# Nanobody variants against a Synechococcus DUF6439 family protein

The nanobody covers a mostly helical surface, with adjoining loops, on a DUF6439 family protein from an unclassified Synechococcus. The patch mixes exposed hydrophobic side chains with polar and charged ones. The target sequence may be just one domain of the protein.

Target: MSTLQQWPEASRASAESLHRLLTIDNRNWHAQKSQPQRRGAEQLAAALVQLLDPSNPPNAPLSTQQRQDAIALLESALGWLRGELKDPGCPSHGH

Starting nanobody: EVQLVESGGGLVQAGGSLRLSCVASGIDIMFQVMAWYRQPPGNERDWVATITVRRTNYADSVKGRFTVSRDNAKNTLYLQMNSLEPEDTATYYCWDINGSIWGQGTLVTVSS

Backbone model:
């Protein structure tokens, strides 16, 4: 009989803090538009926050919705890392 | 701060159409993974559609009838709802998956 297990203490809080640091806010958002690697990193951190949700213990299957949301974030992050997504604020691009 | 504001809900007859809007501020939605959810009266919130930079995905119950799009210049996400059925009656929510931010919701009532 397996017992319900939890993510290591502070793992979700660490992911949330990291995600907040990487997140675009009103004062930075145009500069973050020109940083494709940061956009990818933000989405990786957001996916970690989704996965580390207490309702999603590490020894049980993800709900369909949790899996779908995390996968959507990861697919988007991969697009940034592969250079497949366009950042309109990128200097020198297109001129 | 990030805000999402839905509008466009209302009363519509079965078979009719309605377009919902979700205007974002504080983020650029072009780069977000966004979704529409709905909550029928007395029920749980159900997934409707997800839009990423590359693609959209729809719940089977709305596929072919609903279309998600975004207008990056207006920082607005849309949900075009066609061939509405009474079962589509719900409060519709815009959801920023990256930031875990919900809009306030807009009520859609489909009468038979």
């Amino acid at each position: 009989m397996s017992t319900l297990q939890q993510w290591p203490e502070a793992s979700r809080a660490s992911a949330e803090s990291l995600h907040r640091l990487l997140t675009i806010d009103n004062r930075n958002w145009h500069a973050q538009k020109s940083q494709p690697q940061r956009r990818g990193a933000e989405q990786l951190a957001a996916a970690l926050v989704q996965l580390l949700d207490p309702s999603n213990p590490p020894n049980a299957p993800l709900s369909t919705q949790q899996r779908q949301d995390a996968i959507a974030l990861l697919e988007s992050a991969l697009g940034w890392l592969r250079g497949e997504l366009k950042d309109p604020g990128c200097p020198s691009h297109g001129h | 701060e990030v805000q999402l504001v839905e509008s466009g809900g209302g009363l519509v007859q079965a078979g009719g159409s309605l377009r919902l809007s979700c205007v974002a501020s504080g983020i650029d939605i072009m780069f977000q993974v966004m979704a529409w959810y709905r909550q029928p009266p007395g029920n749980e919130r159900d997934w409707v559609a997800t839009i990423t930079v590359r693609r959209t995905n729809y719940a089977d119950s709305v596929k072919g009838r609903f279309t998600v799009s975004r207008d990056n210049a207006k920082n607005t996400l849309y949900l075009q709802m066609n061939s509405l059925e009474p079962e589509d009656t719900a409060t519709y929510y815009c959801w920023d998956i990256n930031g875990s931010i919900w809009g306030q919701g807009t009520l859609v009532t489909v009468s038979s």

Every structure and outcome here is a model's prediction, not a laboratory measurement. Residues are numbered sequentially along each chain, without an antibody numbering scheme. All mutations are in the nanobody, and each variant is compared with its parent, the best design up to that point.

At the start, CDR1 lies against target Trp29, Trp80 and Pro88, CDR2 against target Glu75 and Leu85, and CDR3 against target His19, Glu42 and Leu73.

Variant 1. With Arg55Ile and Asn98Lys, the predicted interaction loses much of the parent's strength. In the parent, Arg55 in CDR2 forms a salt bridge with target Glu75, while Asn98 in CDR3 hydrogen-bonds to target Glu42, rests against Leu73 and reaches His19 through its backbone. Isoleucine cannot pair with a charge, and lysine is much longer than asparagine. The variant has no reliable docked position, and either mutation could be responsible.

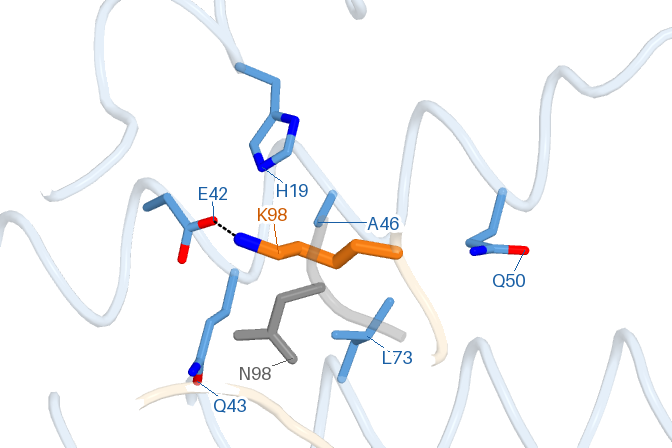
Asn98Lys near target His19, Glu42 and Leu73, with the old side chain gray, the new one orange and target residues blue. Only one of the repeated predictions is pictured each time, with dashes for its possible hydrogen bonds; a bond that most other predictions lack is treated as absent in the text.

Variant 2. The verdict on Asn98Arg is sharply reduced predicted binding. Arginine might seem a natural partner for target Glu42, yet the model cannot place this nanobody with confidence. The site between target Glu42 and Leu73 probably has too little room for so long a side chain.

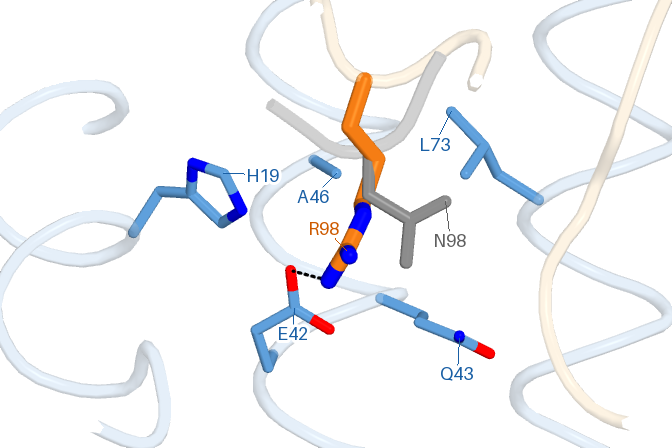
Asn98Arg among target His19, Glu42, Gln43 and Leu73.

Variant 3. For Ile97Leu with Asn98Leu, the computed call is strongly unfavorable. The parent's Ile97 lies against target Asp69 and Leu73, with its backbone bonded to Gln50. Leucine moves the branch point at 97 and removes the amide at 98. Without a dependable pose, their effects cannot be separated.

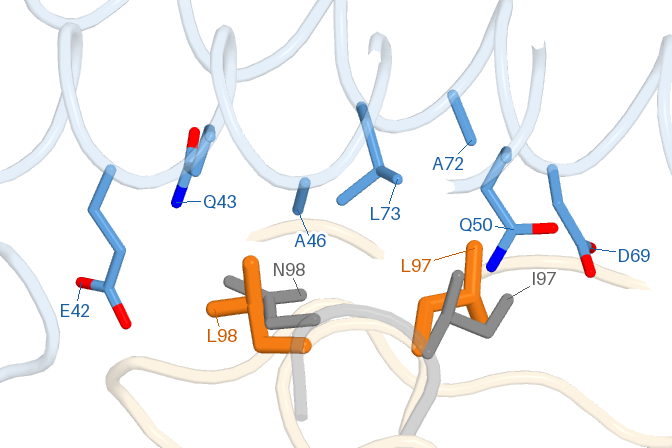
Ile97Leu and Asn98Leu near target Glu42, Gln50, Asp69 and Leu73.

Variant 4. The model says Phe31Tyr with Arg54Leu leaves the interface about as strong as before. Phe31 in CDR1 sits among target Arg39, Trp80, Asp87 and Pro88. Tyrosine keeps most of that packing, touches target Trp29, and hydrogen-bonds to Asp87 and the Gly89 backbone. Leu54 still meets target Leu85 but gives up arginine's salt bridge to Glu84 and its closeness to the positive Arg82. Gains and losses may cancel, and the parent stays.

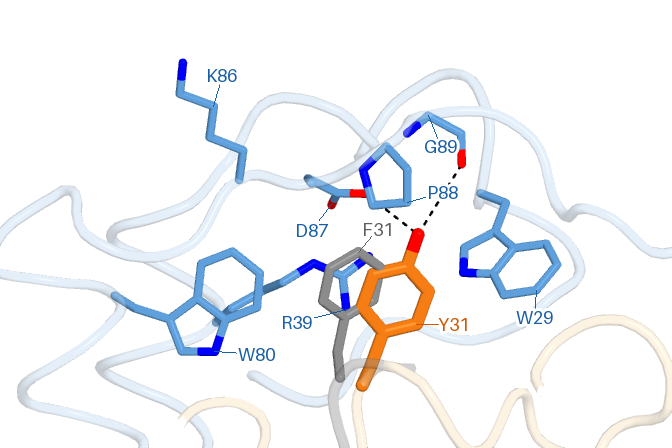
Phe31Tyr among target Trp29, Arg39, Trp80, Asp87, Pro88 and Gly89.

Variant 5. Together, Asp28Tyr, Arg54Ser and Asn98Arg likely diminish binding, according to the model. The parent's Asp28 rests on target Trp29, but the variant's placement is too uncertain to show what tyrosine or serine does. Asn98Arg is damaging alone and could account for the loss.

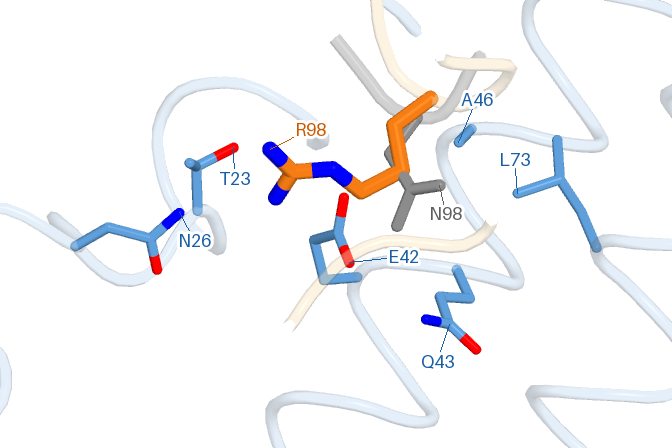
Asn98Arg near target Thr23, Asn26, Glu42 and Leu73.

Variant 6. Val33Phe: a worse binder in the prediction. Val33 in CDR1 fits against target Ala72 and Leu73, and with phenylalanine no convincing complex emerges. A ring probably takes up too much space against this helix.

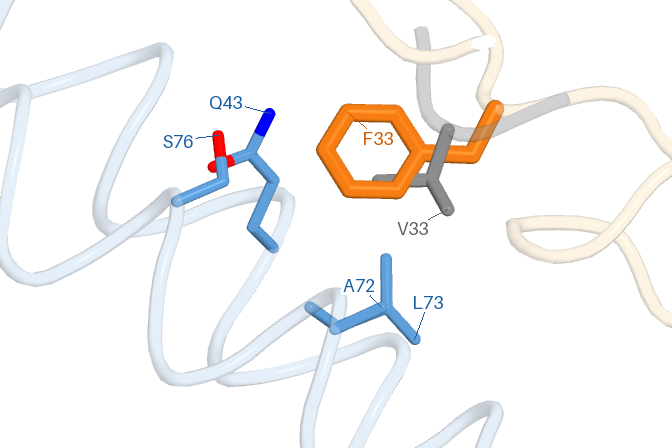
Val33Phe beside target Ala72, Leu73 and Ser76.

Variant 7. Carrying Gly26Tyr, Arg54Glu and Asn98His, the nanobody makes a far weaker predicted interaction than the parent. Gly26 only grazes target Asn26. Glutamate at 54 would face the like charge of target Glu84, and histidine puts a ring at 98. Both are plausible liabilities, but no trustworthy pose is available to check them.

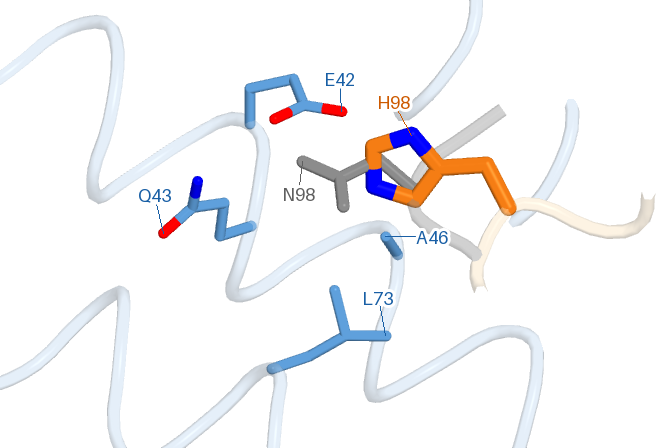
Asn98His near target Glu42, Gln43, Ala46 and Leu73.

Variant 8. On Arg54His with Asn98Phe, the model's verdict is reduced binding. Neither the salt bridge to target Glu84 nor the hydrogen bond to target Glu42 is likely to survive these replacements. The docking is uncertain, though the result again fits limited room at 98.

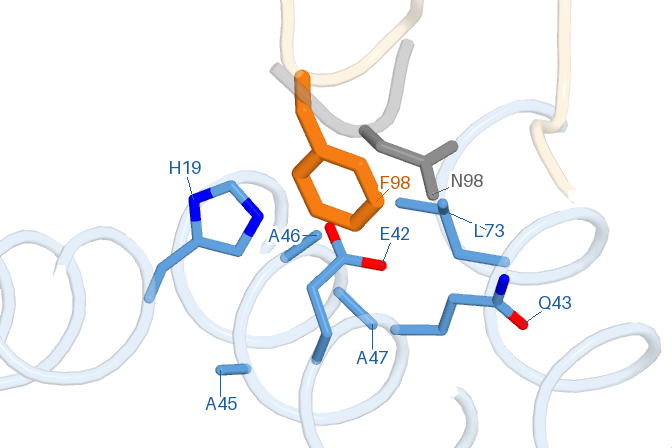
Asn98Phe, with the variant laid onto the parent's pose, near target His19, Glu42, Ala46 and Leu73.

Variant 9. Gly26Gln, Phe31Ile and Asn98Lys are evaluated together, and the prediction is very unfavorable. Isoleucine lacks the flat ring that Phe31 sets against target Trp80 and Pro88, and lysine again lengthens position 98. The model settles on no binding position, so the cause stays open.

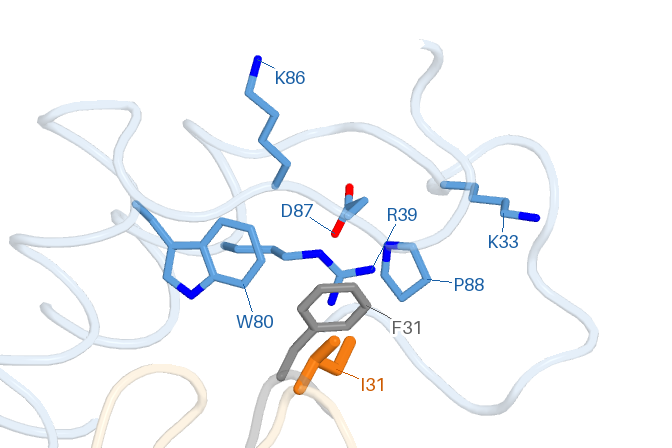
Phe31Ile near target Arg39, Trp80, Asp87 and Pro88.

Variant 10. The model says Val53Pro with Ile97Val strengthens the interface. Pro53 touches target Leu85 as valine did, and Val97 keeps isoleucine's contacts with target Gln50, Asp69 and Leu73, so the contacts do not explain the gain. Proline may stiffen CDR2, or the shorter valine may seat more easily. Both mutations pass into the new parent.

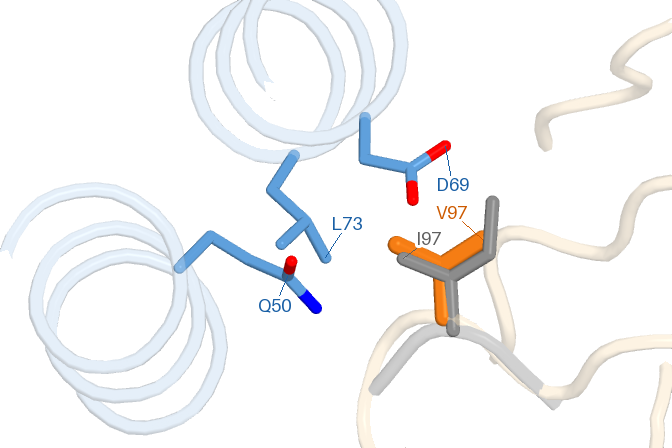
Ile97Val beside target Gln50, Asp69 and Leu73.

Variant 11. From what the model says, Thr50Asn, Arg55Pro and Gly99Ser together likely lower binding. Pro55 merely brushes target Glu75, where arginine made a salt bridge, and the neighboring Arg54 loses its packing against target Leu85. Asn50 stays marginal near target Ala72, and Ser99 loses glycine's faint touch on target His19. The missing charge pair is a reasonable suspect, though it is not isolated.

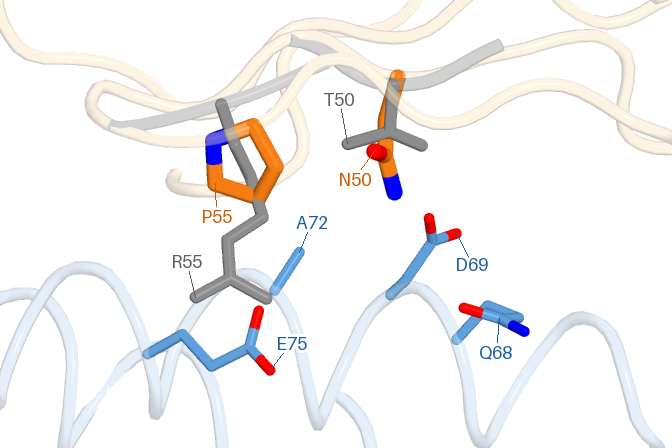
Thr50Asn and Arg55Pro near target Gln68, Asp69, Ala72 and Glu75.

Variant 12. Arg54Leu: a better predicted binder. Leucine keeps the contact with target Leu85 and drops both the attraction to Glu84 and the repulsion from Arg82. A neutral, hydrophobic side chain apparently suits this patch of mixed charge. The same mutation brings no net gain in variant 4, where it comes with Tyr31 on an earlier parent. Leu54 is carried forward.

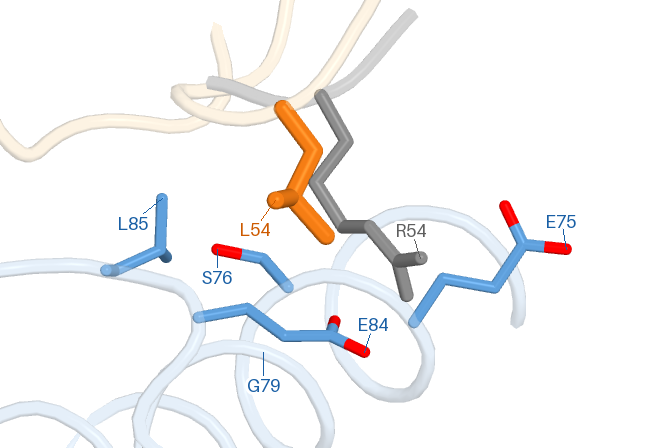
Arg54Leu near target Glu75, Glu84 and Leu85.

Variant 13. With Ile27Val, Phe31Tyr and Asn98Gly, the modelled interaction loses strength against the parent. Gly98 gives up the hydrogen bonds to target His19 and Glu42 and hardly reaches Leu73, suggesting that this site needs some filling. Tyr31 loses packing against target Trp29 and Asp87 without regaining the hydrogen bonds it adds in variant 4. Val27 slips from its light touch on target Asn26, and the nanobody's Ser100 loses its bond to target Gln50.

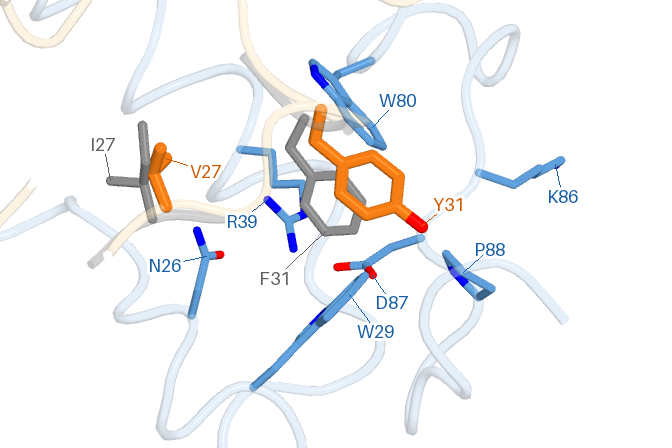
Phe31Tyr and Ile27Val near target Asn26, Trp29, Trp80, Asp87 and Pro88.

Variant 14. The predicted verdict on Thr50Asp with Val97Tyr is greatly reduced binding. Tyrosine is much larger than the valine nestled against target Asp69 and Leu73, and Asp50 may bring negative charge near that same Asp69. With no credible pose, both explanations are conjecture.

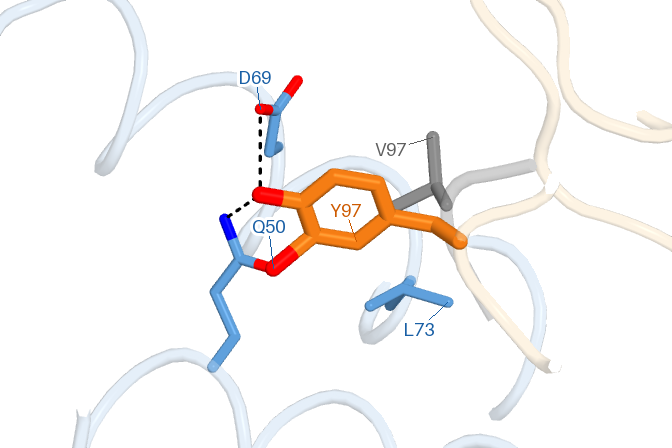
Val97Tyr near target Gln50, Asp69 and Leu73.

Variant 15. Leu54Lys with Val97Ile draws an unfavorable call from the model. Lys54 restores a salt bridge to target Glu84 but loses the packing against Leu85, while Ile97 has the same partners as valine. This agrees with a preference for hydrophobic contact at 54, although the return to isoleucine may also contribute.

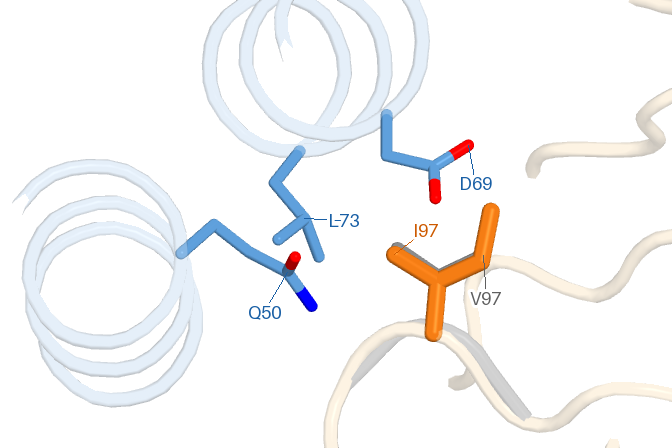
Val97Ile beside target Gln50, Asp69 and Leu73.

Variant 16. The model says Asn98Val, Gly99Lys and Ser100Leu greatly strengthen the interface. Val98 loses the hydrogen bond to target Glu42, keeps the backbone bond to His19, and fits against Glu42, Gln43 and Leu73. Where glycine made almost no contact, Lys99 forms a salt bridge with target Glu42 and hydrogen-bonds to Thr23 and the Ile24 backbone. Leu100 trades serine's bond to target Gln50 for packing against His19 and Val49. CDR1 adjusts too: Ile27 and Asp28 make new contacts with target Trp29, and Asp28 reaches target Lys33, while Phe31 leaves target Arg39 and Gln43 and Val33 leaves target Ala72. The mutations share the credit, and all join the parent.

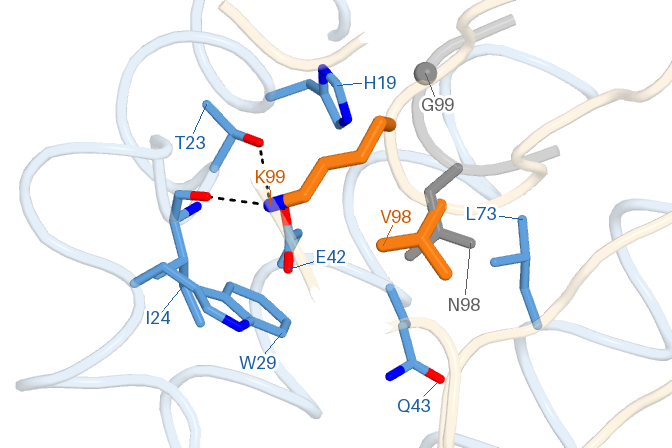
Asn98Val and Gly99Lys among target His19, Thr23, Ile24, Glu42, Gln43 and Leu73.

Variant 17. Pro53Ile with Leu54His is predicted to diminish binding severely. Ile53 still meets target Leu85, and His54 only skims target Glu75, where Leu54 is by now also peripheral. Farther away, Asp28 loses its hydrogen bond to target Trp29 and its packing against Lys33, and Gln32 loses its bond to target Arg39, although Val33 regains target Ala72 and Leu73. The modest local changes explain little, and altering CDR2 may shift the whole nanobody.

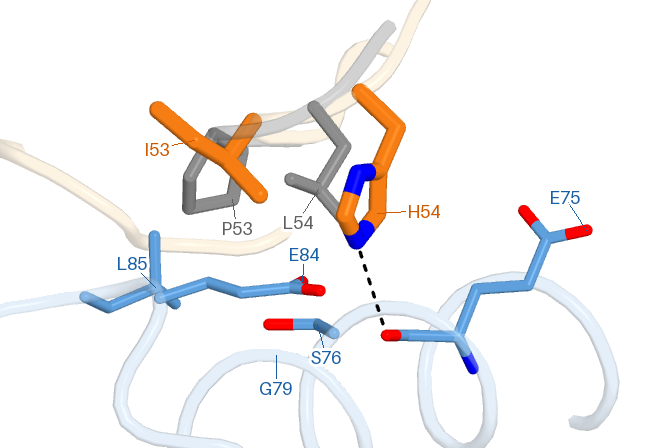
Pro53Ile and Leu54His near target Glu75, Glu84 and Leu85.

Variant 18. Asp28Ser with Phe31Tyr: a weaker binder, as computed. Serine abandons aspartate's salt bridge to target Lys33 and its hydrogen bond to Trp29, which may outweigh relief from the nearby negative Asp87. Tyr31 keeps target Trp80 and Pro88 but loses Asp87. Ile27 also leaves target Trp29, while Gln32 and Lys99 lose their hydrogen bonds to target Arg39 and Thr23, respectively.

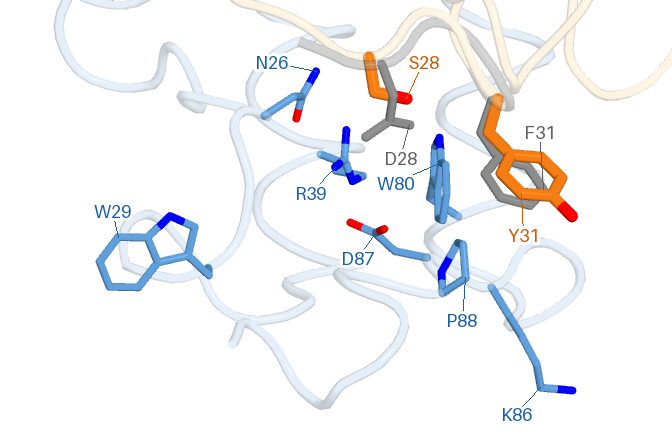
Asp28Ser and Phe31Tyr near target Asn26, Trp29, Trp80, Asp87 and Pro88.

Variant 19. The Leu100Trp variant makes a much weaker predicted interaction than the parent. Tryptophan meets target His19 and Val49 as leucine does, but the adjacent Lys99 loses its hydrogen bond to target Thr23 and its packing against Glu42. New contacts from Lys99 to target Trp29 and from Val33 to target Leu73 do not compensate. The bulky ring probably nudges CDR3 out of position.

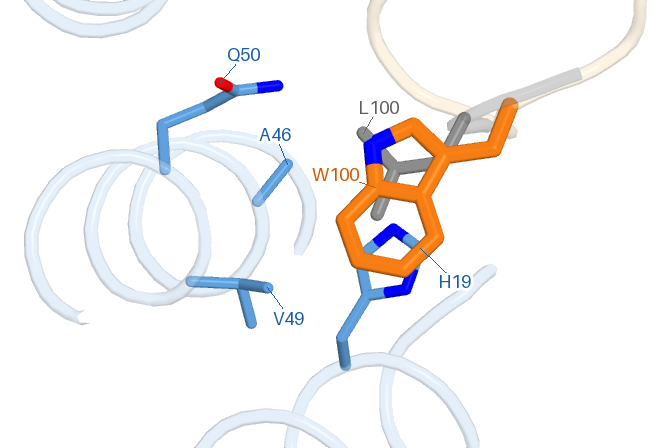
Leu100Trp beside target His19, Ala46, Val49 and Gln50.

The best design overall is variant 16, which carries Val53Pro, Arg54Leu, Ile97Val, Asn98Val, Gly99Lys and Ser100Leu. Its interface is modelled with confidence, and it is predicted to bind far better than the starting nanobody.

Final nanobody: EVQLVESGGGLVQAGGSLRLSCVASGIDIMFQVMAWYRQPPGNERDWVATITPLRTNYADSVKGRFTVSRDNAKNTLYLQMNSLEPEDTATYYCWDVVKLIWGQGTLVTVSS

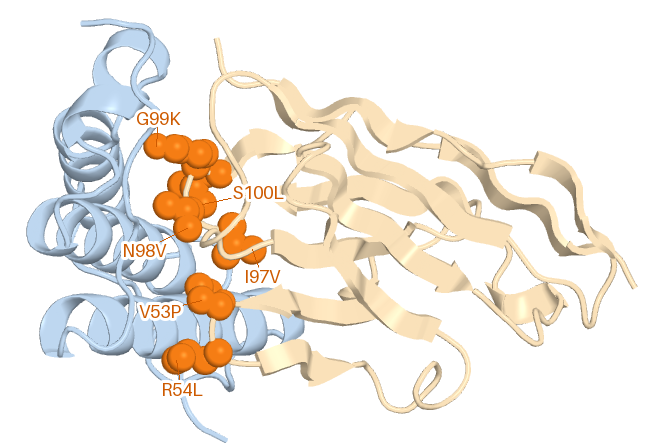
The whole final complex, with the target pale blue, the nanobody pale orange and side chains that differ from the start as orange spheres.

Against this target, the predictions favor a CDR3 with compact hydrophobic side chains at 97 and 98 against target Leu73, a lysine at 99 reaching target Glu42, and a leucine at 100 against target His19 and Val49. In CDR1 they favor an acid at 28 beside target Trp29 and Lys33, and phenylalanine at 31 against target Trp80 and Pro88. In CDR2 they favor proline at 53 by target Leu85, leucine at 54, and arginine at 55 paired with target Glu75. The nanobody's unmutated Gln32, Tyr37, Trp47, Thr52 and Trp95 complete the interface. Many of these preferences rest on combined mutations.

The clearest things to avoid, each tested alone, are phenylalanine at 33, arginine at 98 and tryptophan at 100, all of which add bulk. Tyrosine at 31 never features in a predicted improvement, and a salt bridge from 54 to target Glu84 appears not to be worth pursuing.